# Substitutions in a nanobody against a DUF4625 domain-containing protein

The target is a DUF4625 domain-containing protein from a Bacteroidales bacterium.

Target sequence: MRKILVITLLLHAVFCFSCKKTEFSPEGPTDVRIRNISGTELVNVSVKIKEEEISFGNIGINETTGYQRFETAFPKAYISAEVNDESLNTGPVDFTYMNYLGQNKITYDVSVENKMIVIKNVTFDSPL

Starting nanobody, numbered sequentially along the chain: EVQLVESGGGLVQAGGSLRLSCVASGIDIGSYLMAWYRQPPGNERDWVATIGKGRTIYADSVKGRFTVSRDNAKNTLYLQMNSLEPEDTATYYCWDILRDIWGQGTLVTVSS

Structure prediction before any mutation:
């Protein structure tokens, strides 16, 4: 009951700990924000990169959002939004030759052209 | 009409240096996101560096040896390659990522 019992309880307690760590690697994480340069409000903005989809909500004219953390990010992303009650998006994204943006805070400049959402620029704001 | 043209490739001894140029016509490369890629003989294209607003990021294999710069007045992207190794042998491409426009490539051969 003495030292042996204490050791056994400690081992069980260790297995119960939740490991919550942001794993840093060359691929990420990447903190992403959106600057709306479209000249119109973007409603229900969502960004999907690989399997990870994050909502950015409504973004006013010339508004820049706060950062949201993705496990990784690329120069392109699948972005959807409502514009004047019409659902628009970037179209499918081909990542074939794209490399990750890495451990950085970045800004997507997002606009609307020909009834499509487009990324016009990517800024590397700062390293993580 | 819209073109990216790489130049400056050639044969160089290991430890040597080369400067590649990517001249754009029909578009302004100013603030737009650009990259350098390379394709070693018989292999897939590998990322080298990405230049955007703010800064340039580099592949680990070239950090400290390669430097990207941009001359907006000449509409030209540069890749300065120092301390070249045989593993740097490849065709080098510039890429306008958001417009999806590739150059034709320039061959760099690094001999041991």
């Amino acid at each position: 009951m003495r030292k042996i019992l204490v050791i056994t309880l400690l081992l069980h307690a260790v297995f119960c700990f939740s490991c919550k760590k942001t794993e840093f690697s060359p691929e990420g994480p990447t903190d992403v924000r959106i600057r709306n340069i479209s000249g119109t409000e973007l409603v229900n903005v969502s960004v999907k990169i690989k399997e990870e989809e994050i909502s950015f909500g409504n973004i006013g004219i010339n508004e820049t959002t706060g950062y949201q953390r993705f496990e990784t990010a690329f120069p392109k992303a699948y972005i959807s939004a409502e514009v004047n009650d019409e659902s628009l998006n970037t179209g499918p994204v081909d990542f074939t030759y794209m490399n990750y943006l890495g451990q950085n805070k970045i800004t997507y400049d997002v606009s609307v052209e020909n009834k499509m959402i487009v990324i016009k620029n990517v800024t590397f704001d700062s390293p993580l | 009409e819209v073109q990216l043209v790489e130049s400056g490739g050639g044969l160089v001894q290991a430890g040597g240096s080369l400067r590649l140029s990517c001249v754009a016509s029909g578009i302004d490369i100013g603030s737009y996101l650009m990259a350098w890629y390379r394709q070693p003989p018989g292999n897939e294209r590998d990322w080298v560096a990405t230049i955007g607003k703010g800064r340039t990021i580099y592949a680990d294999s070239v950090k400290g040896r390669f430097t990207v710069s941009r001359d907006n007045a000449k509409n030209t992207l540069y890749l300065q390659m120092n301390s070249l190794e045989p593993e740097d042998t490849a065709t080098y491409y510039c890429w306008d990522i958001l417009r999806d426009i590739w150059g034709q490539g320039t061959l760099v051969t690094v001999s041991s």

Every structure and every change in binding here comes from a computer model, and none is measured in the lab.

## Round 1: L33→F and L98→H

We begin with two nanobody leucines: L33, in CDR1, rests against the target's P75 and V122, and L98, in CDR3, against its N121. Replacing both is predicted to be very damaging. The model cannot place the variant reliably. Rings may fit poorly where leucines sit, though we cannot blame either substitution alone. The starting design remains our template, the best design so far.

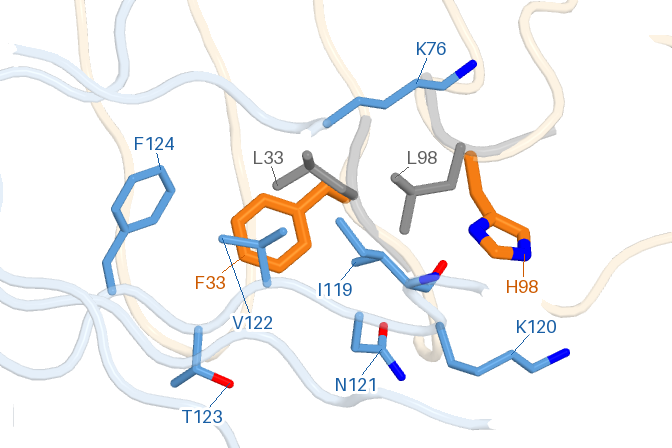
L33→F and L98→H overlaid on the template's pose, with old side chains in gray, new ones in orange and target residues, including N121 and V122, in blue. Here and below, any dashes link polar atoms that lie close in one sampled model; the text follows the consensus of the predictions, so the two can differ.

## Round 2: L98→R

Now L98 alone, beside the target's N121, becomes arginine. By the model, this variant is far less likely to bind. No dependable pose emerges, but a long, positive side chain may be unwelcome near the target's lysines K76 and K120.

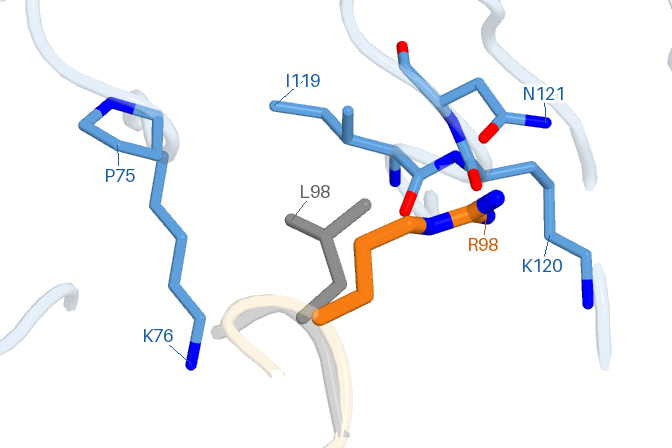
L98→R overlaid on the template's pose, near target K76, K120 and N121.

## Round 3: G52→Q and K53→R

In CDR2, G52 grazes the target's F124, while K53 lies against target T123 and shares a backbone-to-backbone hydrogen bond with F124. The double substitution gives a much poorer predicted binder, with no trustworthy pose. Arginine preserves the charge and could make the same backbone bond, so crowding by glutamine is a plausible but unisolated cause.

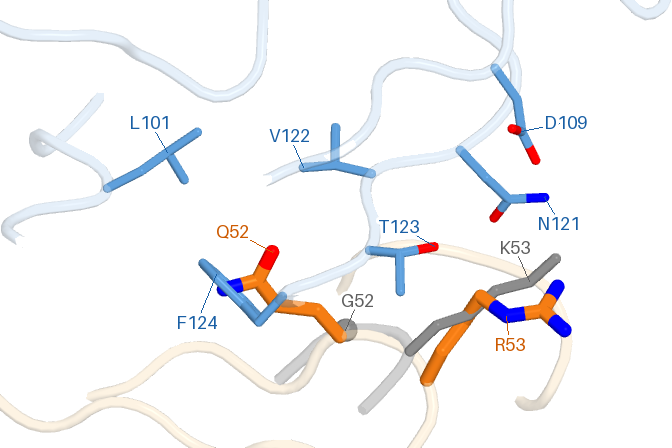
G52→Q and K53→R overlaid on the template's pose, near target T123 and F124.

## Round 4: L98→Y

Here L98, the neighbor of target N121, takes on an aromatic ring. The substitution is predicted to be severely damaging, and the binding geometry becomes uncertain. Tyrosine is uncharged, so charge cannot be the whole story at this position. Size and shape probably matter too.

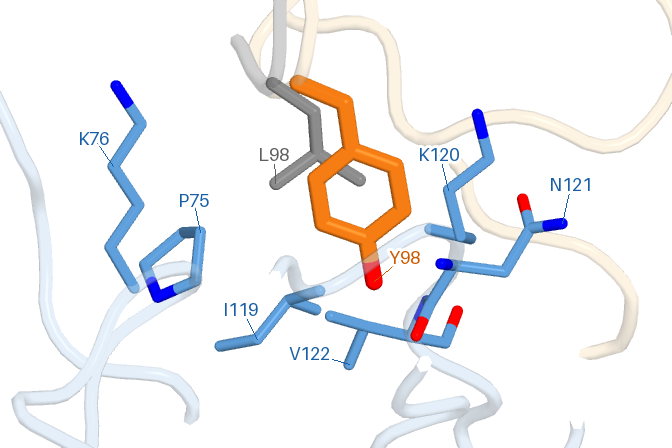
L98→Y overlaid on the template's pose, near target P75, I119 and N121.

## Round 5: S31→N

S31, in CDR1, only brushes the target's N121. Exchanging its hydroxyl for asparagine's amide is predicted to be highly advantageous, and N31 enters the template.

The backbones of both N31 and L33 now hydrogen-bond to target N121. The nanobody's Y32 also settles against that residue, and L98 reaches target K76. Because the new bonds use the nanobody's main chain, asparagine probably helps indirectly, by favoring a loop position that brings CDR1 closer.

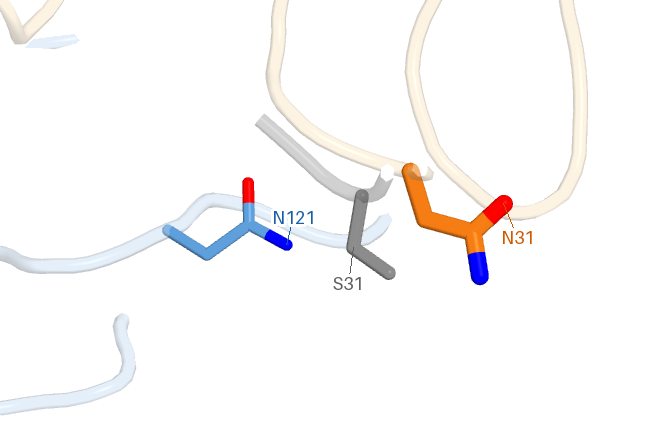
S31→N beside target N121.

## Round 6: I57→F and I97→W

Two isoleucines become aromatic. I57, in CDR2, contacts the target's L101 and F124, and I97, in CDR3, contacts its P75. The result is a far poorer predicted binder, and the model finds no convincing placement. Both positions stay hydrophobic, which suggests that extra bulk at one or both is the trouble.

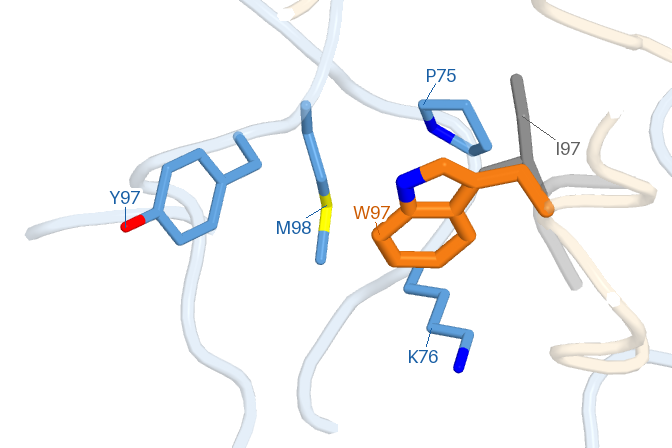
I97→W near target P75, Y97 and M98.

## Round 7: Y32→K and G52→A

Y32 leans on the target's N121, and G52 has only a glancing contact with its F124. With both replaced, the nanobody is a better predicted binder, and we carry K32 and A52 forward alongside N31.

A52 now sits against target F124, while L33 gives up a contact with that ring and K32 scarcely reaches target N121. Alanine's methyl group may fill a small hydrophobic gap, but we cannot separate its contribution from the lysine's.

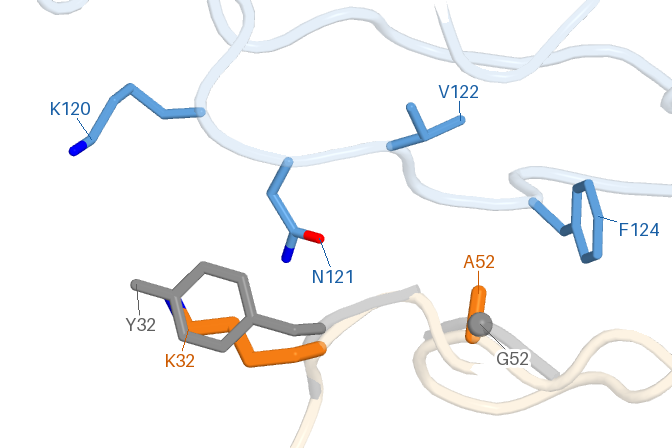
Y32→K and G52→A near target K120, N121 and F124.

## Round 8: N31→S and L98→M

N31 bonds through its backbone to the target's N121, and L98 now nestles among target P75, K76, I119 and N121. Restoring serine while introducing methionine is predicted to be strongly damaging.

S31 keeps the backbone bond, so that bond does not strictly require asparagine. M98 exchanges target N121 for K120. Elsewhere, the nanobody's T50 loses target F124, and I97 loses target M98. The interface seems to loosen, and either substitution could be responsible.

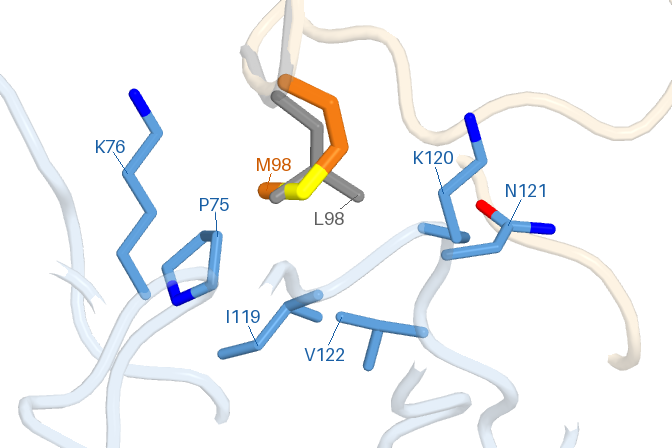
L98→M among target P75, K76, I119 and K120.

## Round 9: A52→G and R55→H

A52 touches the target's F124. R55, also in CDR2, lies along target F124 and P127 and hydrogen-bonds to N104. The model rates this variant as much less likely to bind.

Neither new residue holds a steady contact, and the pose shifts. N31 and L33 lose their bonds to target N121, and framework Y37 loses its bond to the backbone of target N99. Weakening CDR2's hold apparently unsettles distant contacts too.

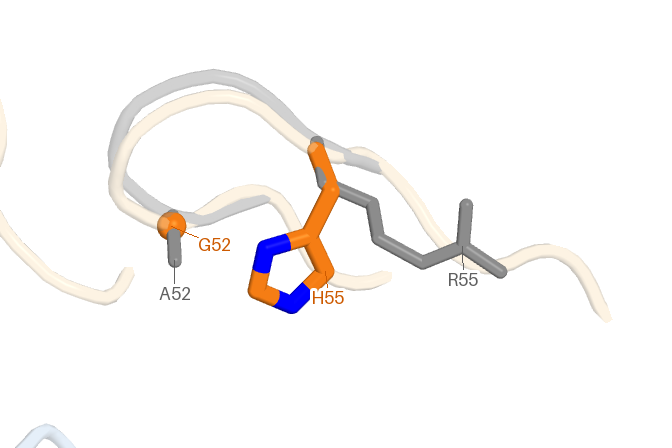
A52→G and R55→H, with the template overlaid on the new pose and no target residue close enough to draw.

## Round 10: K32→Y and I57→F

K32, at the fringe of target N121, returns to tyrosine, and I57, against target L101 and F124, becomes phenylalanine. Together they make a much poorer predicted binder.

F57 keeps only F124, and Y32 just skims target K120 and N121. The nanobody shifts, losing both CDR1 backbone bonds and T50's contact with target F124. Since an earlier template accommodates Y32, the ring at 57 is the likelier cause.

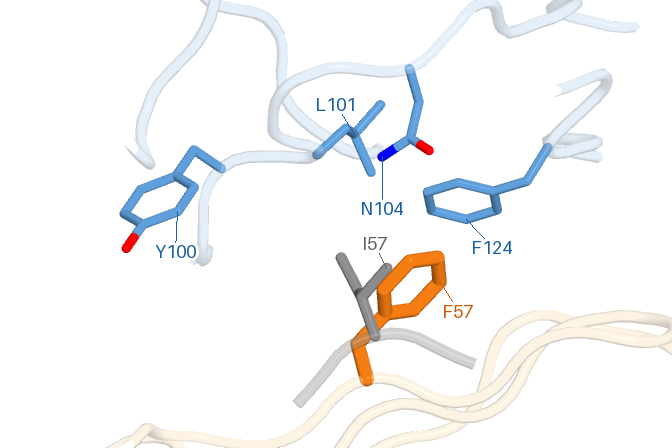
I57→F near target L101 and F124.

## Round 11: L33→K and T50→F

L33 meets the target's P75 and V122 and bonds through its backbone to N121, while T50, in CDR2, touches target F124. This pair of substitutions is predicted to be very damaging, leaving no reliable pose to inspect. Lysine may bury a charge against nonpolar residues, phenylalanine may crowd F124, or both.

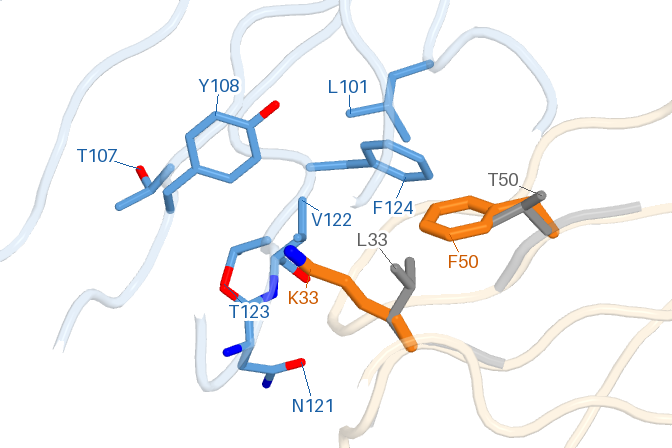
L33→K and T50→F overlaid on the template's pose, near target L101, V122 and F124.

## Round 12: A52→F and R55→Y

Both A52 and R55 contact the target's F124, and R55 also engages its N104 and P127. With aromatic rings at both positions, binding is far less likely, by the model.

F52 reaches target L101 and F124, but Y55 retains only F124. Although L98 gains target V122, the CDR1 backbone bonds and T50's contact with F124 disappear. New hydrophobic contacts seem unable to make up for the lost hydrogen bonds.

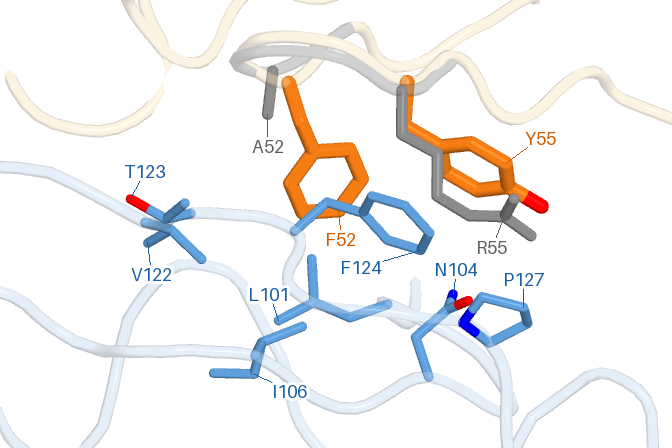
A52→F and R55→Y near target L101, N104, F124 and P127.

## Round 13: K32→Q and I57→S

K32 hardly meets the target's N121, whereas I57 lies against its L101 and F124. Making both neutral and polar yields a far poorer predicted binder.

Q32 stays peripheral, and S57 has no stable contact. Again L98 picks up target V122, while the CDR1 backbone bonds and the T50 contact go. Losing isoleucine's hydrophobic surface is the more plausible explanation.

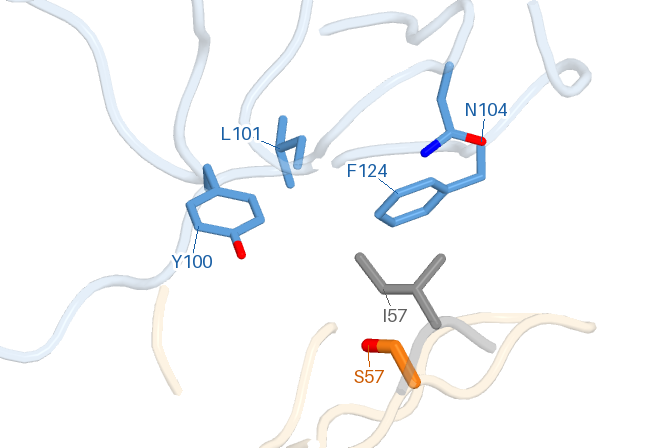
I57→S near target L101 and F124.

## Round 14: I57→Y

This time I57, the partner of target L101 and F124, changes alone. Tyrosine is predicted to be highly damaging, and the model cannot settle on a pose. Taken with the phenylalanine and serine variants, this suggests a site suited to a medium-sized aliphatic side chain.

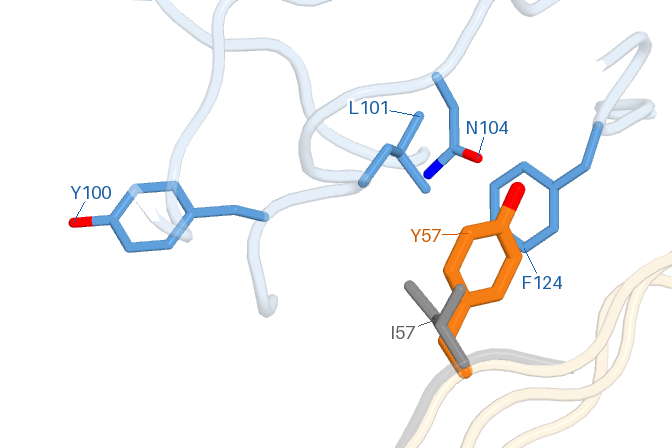
I57→Y overlaid on the template's pose, near target L101, N104 and F124.

## Round 15: L98→V

L98 spans the target's P75, K76, I119 and N121, and valine offers similar chemistry with one carbon fewer. The variant is a poorer predicted binder, though the drop is less steep than in the other rounds involving this position.

V98 contacts only target K120, and neighboring I97 loses target M98. Valine is probably too short to cover leucine's patch.

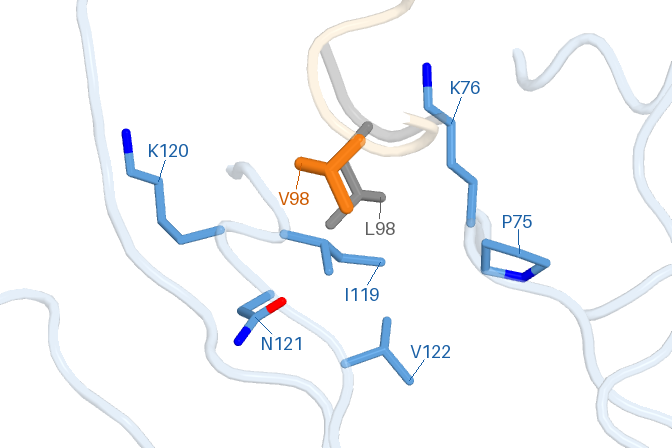
L98→V near target P75, K76, I119 and K120.

## Round 16: L33→S

L33, which covers the target's P75 and V122 and bonds to its N121, becomes small and polar. By the model, the nanobody is now much less likely to bind, and its placement is unresolved. Serine still has the backbone groups for that bond, so the loss probably reflects the missing hydrophobic side chain.

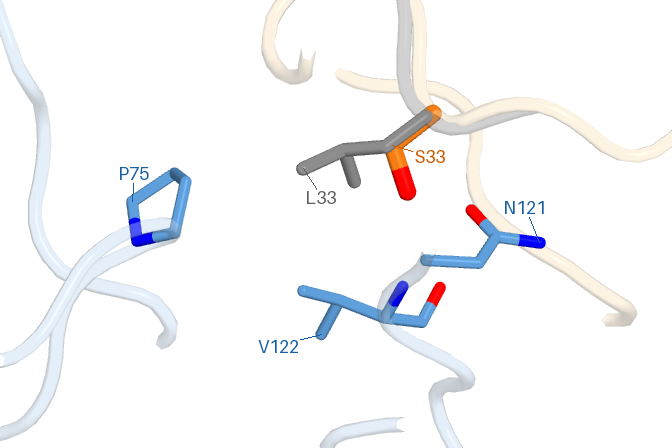
L33→S overlaid on the template's pose, near target P75, N121 and V122.

## Round 17: R55→I

R55 combines a hydrogen bond to the target's N104 with packing against its F124 and P127. Isoleucine here is predicted to be severely damaging.

I55 holds on to F124 alone, and the CDR1 backbone bonds and the T50 contact vanish. This single substitution suggests that arginine's reach and polar tip help seat the whole nanobody.

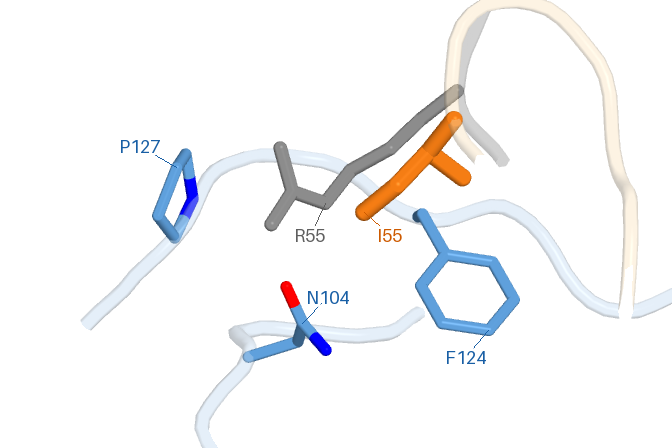
R55→I near target N104, F124 and P127.

## Round 18: N31→S and R55→Y

N31 bonds to the target's N121, and R55 engages its N104, F124 and P127. Changing both produces a much poorer predicted binder. Without a credible pose, contacts cannot explain the result, although rounds 5 and 17 give reason to suspect both positions.

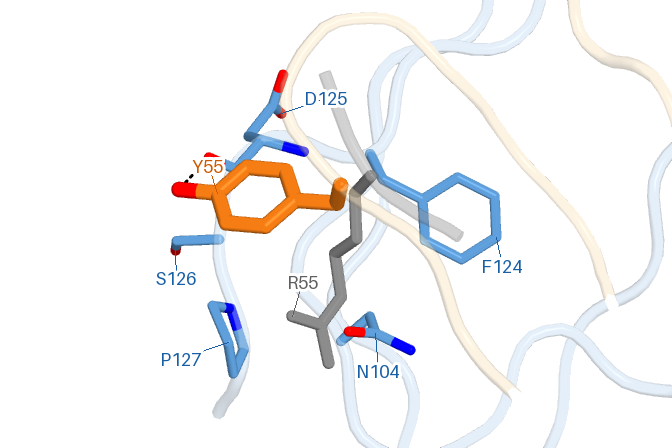
R55→Y near target N104, F124 and P127.

## Round 19: L33→F and R55→Y

Aromatic rings replace L33, against target P75 and V122, and R55, against target N104, F124 and P127. The combination is predicted to be very damaging, with no well-defined complex. Crowding at 33 and a lost hydrogen bond at 55 are both plausible, but neither substitution is tested alone.

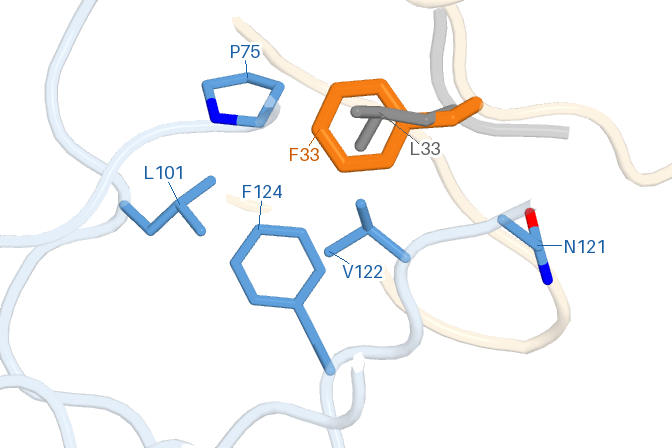
L33→F near target P75, V122 and F124.

## The design with S31→N, Y32→K and G52→A

The best design overall is the template from round 7. It is a far better predicted binder than the starting nanobody, and its interface is modelled with confidence.

Final sequence: EVQLVESGGGLVQAGGSLRLSCVASGIDIGNKLMAWYRQPPGNERDWVATIAKGRTIYADSVKGRFTVSRDNAKNTLYLQMNSLEPEDTATYYCWDILRDIWGQGTLVTVSS

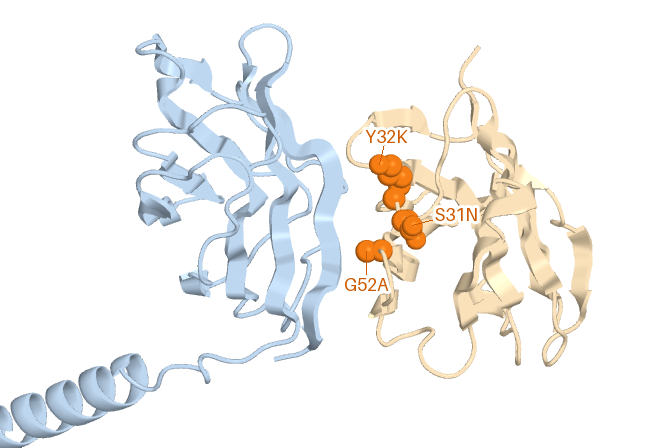
The whole complex, with the target in pale blue, the nanobody in pale orange and the side chains from S31→N, Y32→K and G52→A as orange spheres.

So what does this target want from a binder? Around its F124, the predictions favor compact side chains: the nanobody's T50, A52 and I57, with the isoleucine also covering target L101. Beside them they favor the long R55, which reaches target P127 and hydrogen-bonds to N104.

At the target's N121, they favor a CDR1 positioned to make backbone hydrogen bonds, helped by asparagine at 31, while position 32 needs little direct contact. Around target P75, they favor aliphatic residues: L33, I97 and L98. The nanobody's Y37, R45, W47, W95 and W102 hold the target's Y97 to N99 loop, largely through aromatic packing and Y37's hydrogen bonds, but no round tests alternatives there.

The predictions argue against rings at 57 and 98, a positive charge or shorter side chain at 98, a small polar residue at 33, and replacing R55. Paired substitutions also cast doubt on bulk at 33, 50, 52 and 97. What they favor overall is close-fitting hydrophobic side chains that leave the hydrogen bonds to target N104 and N121 intact.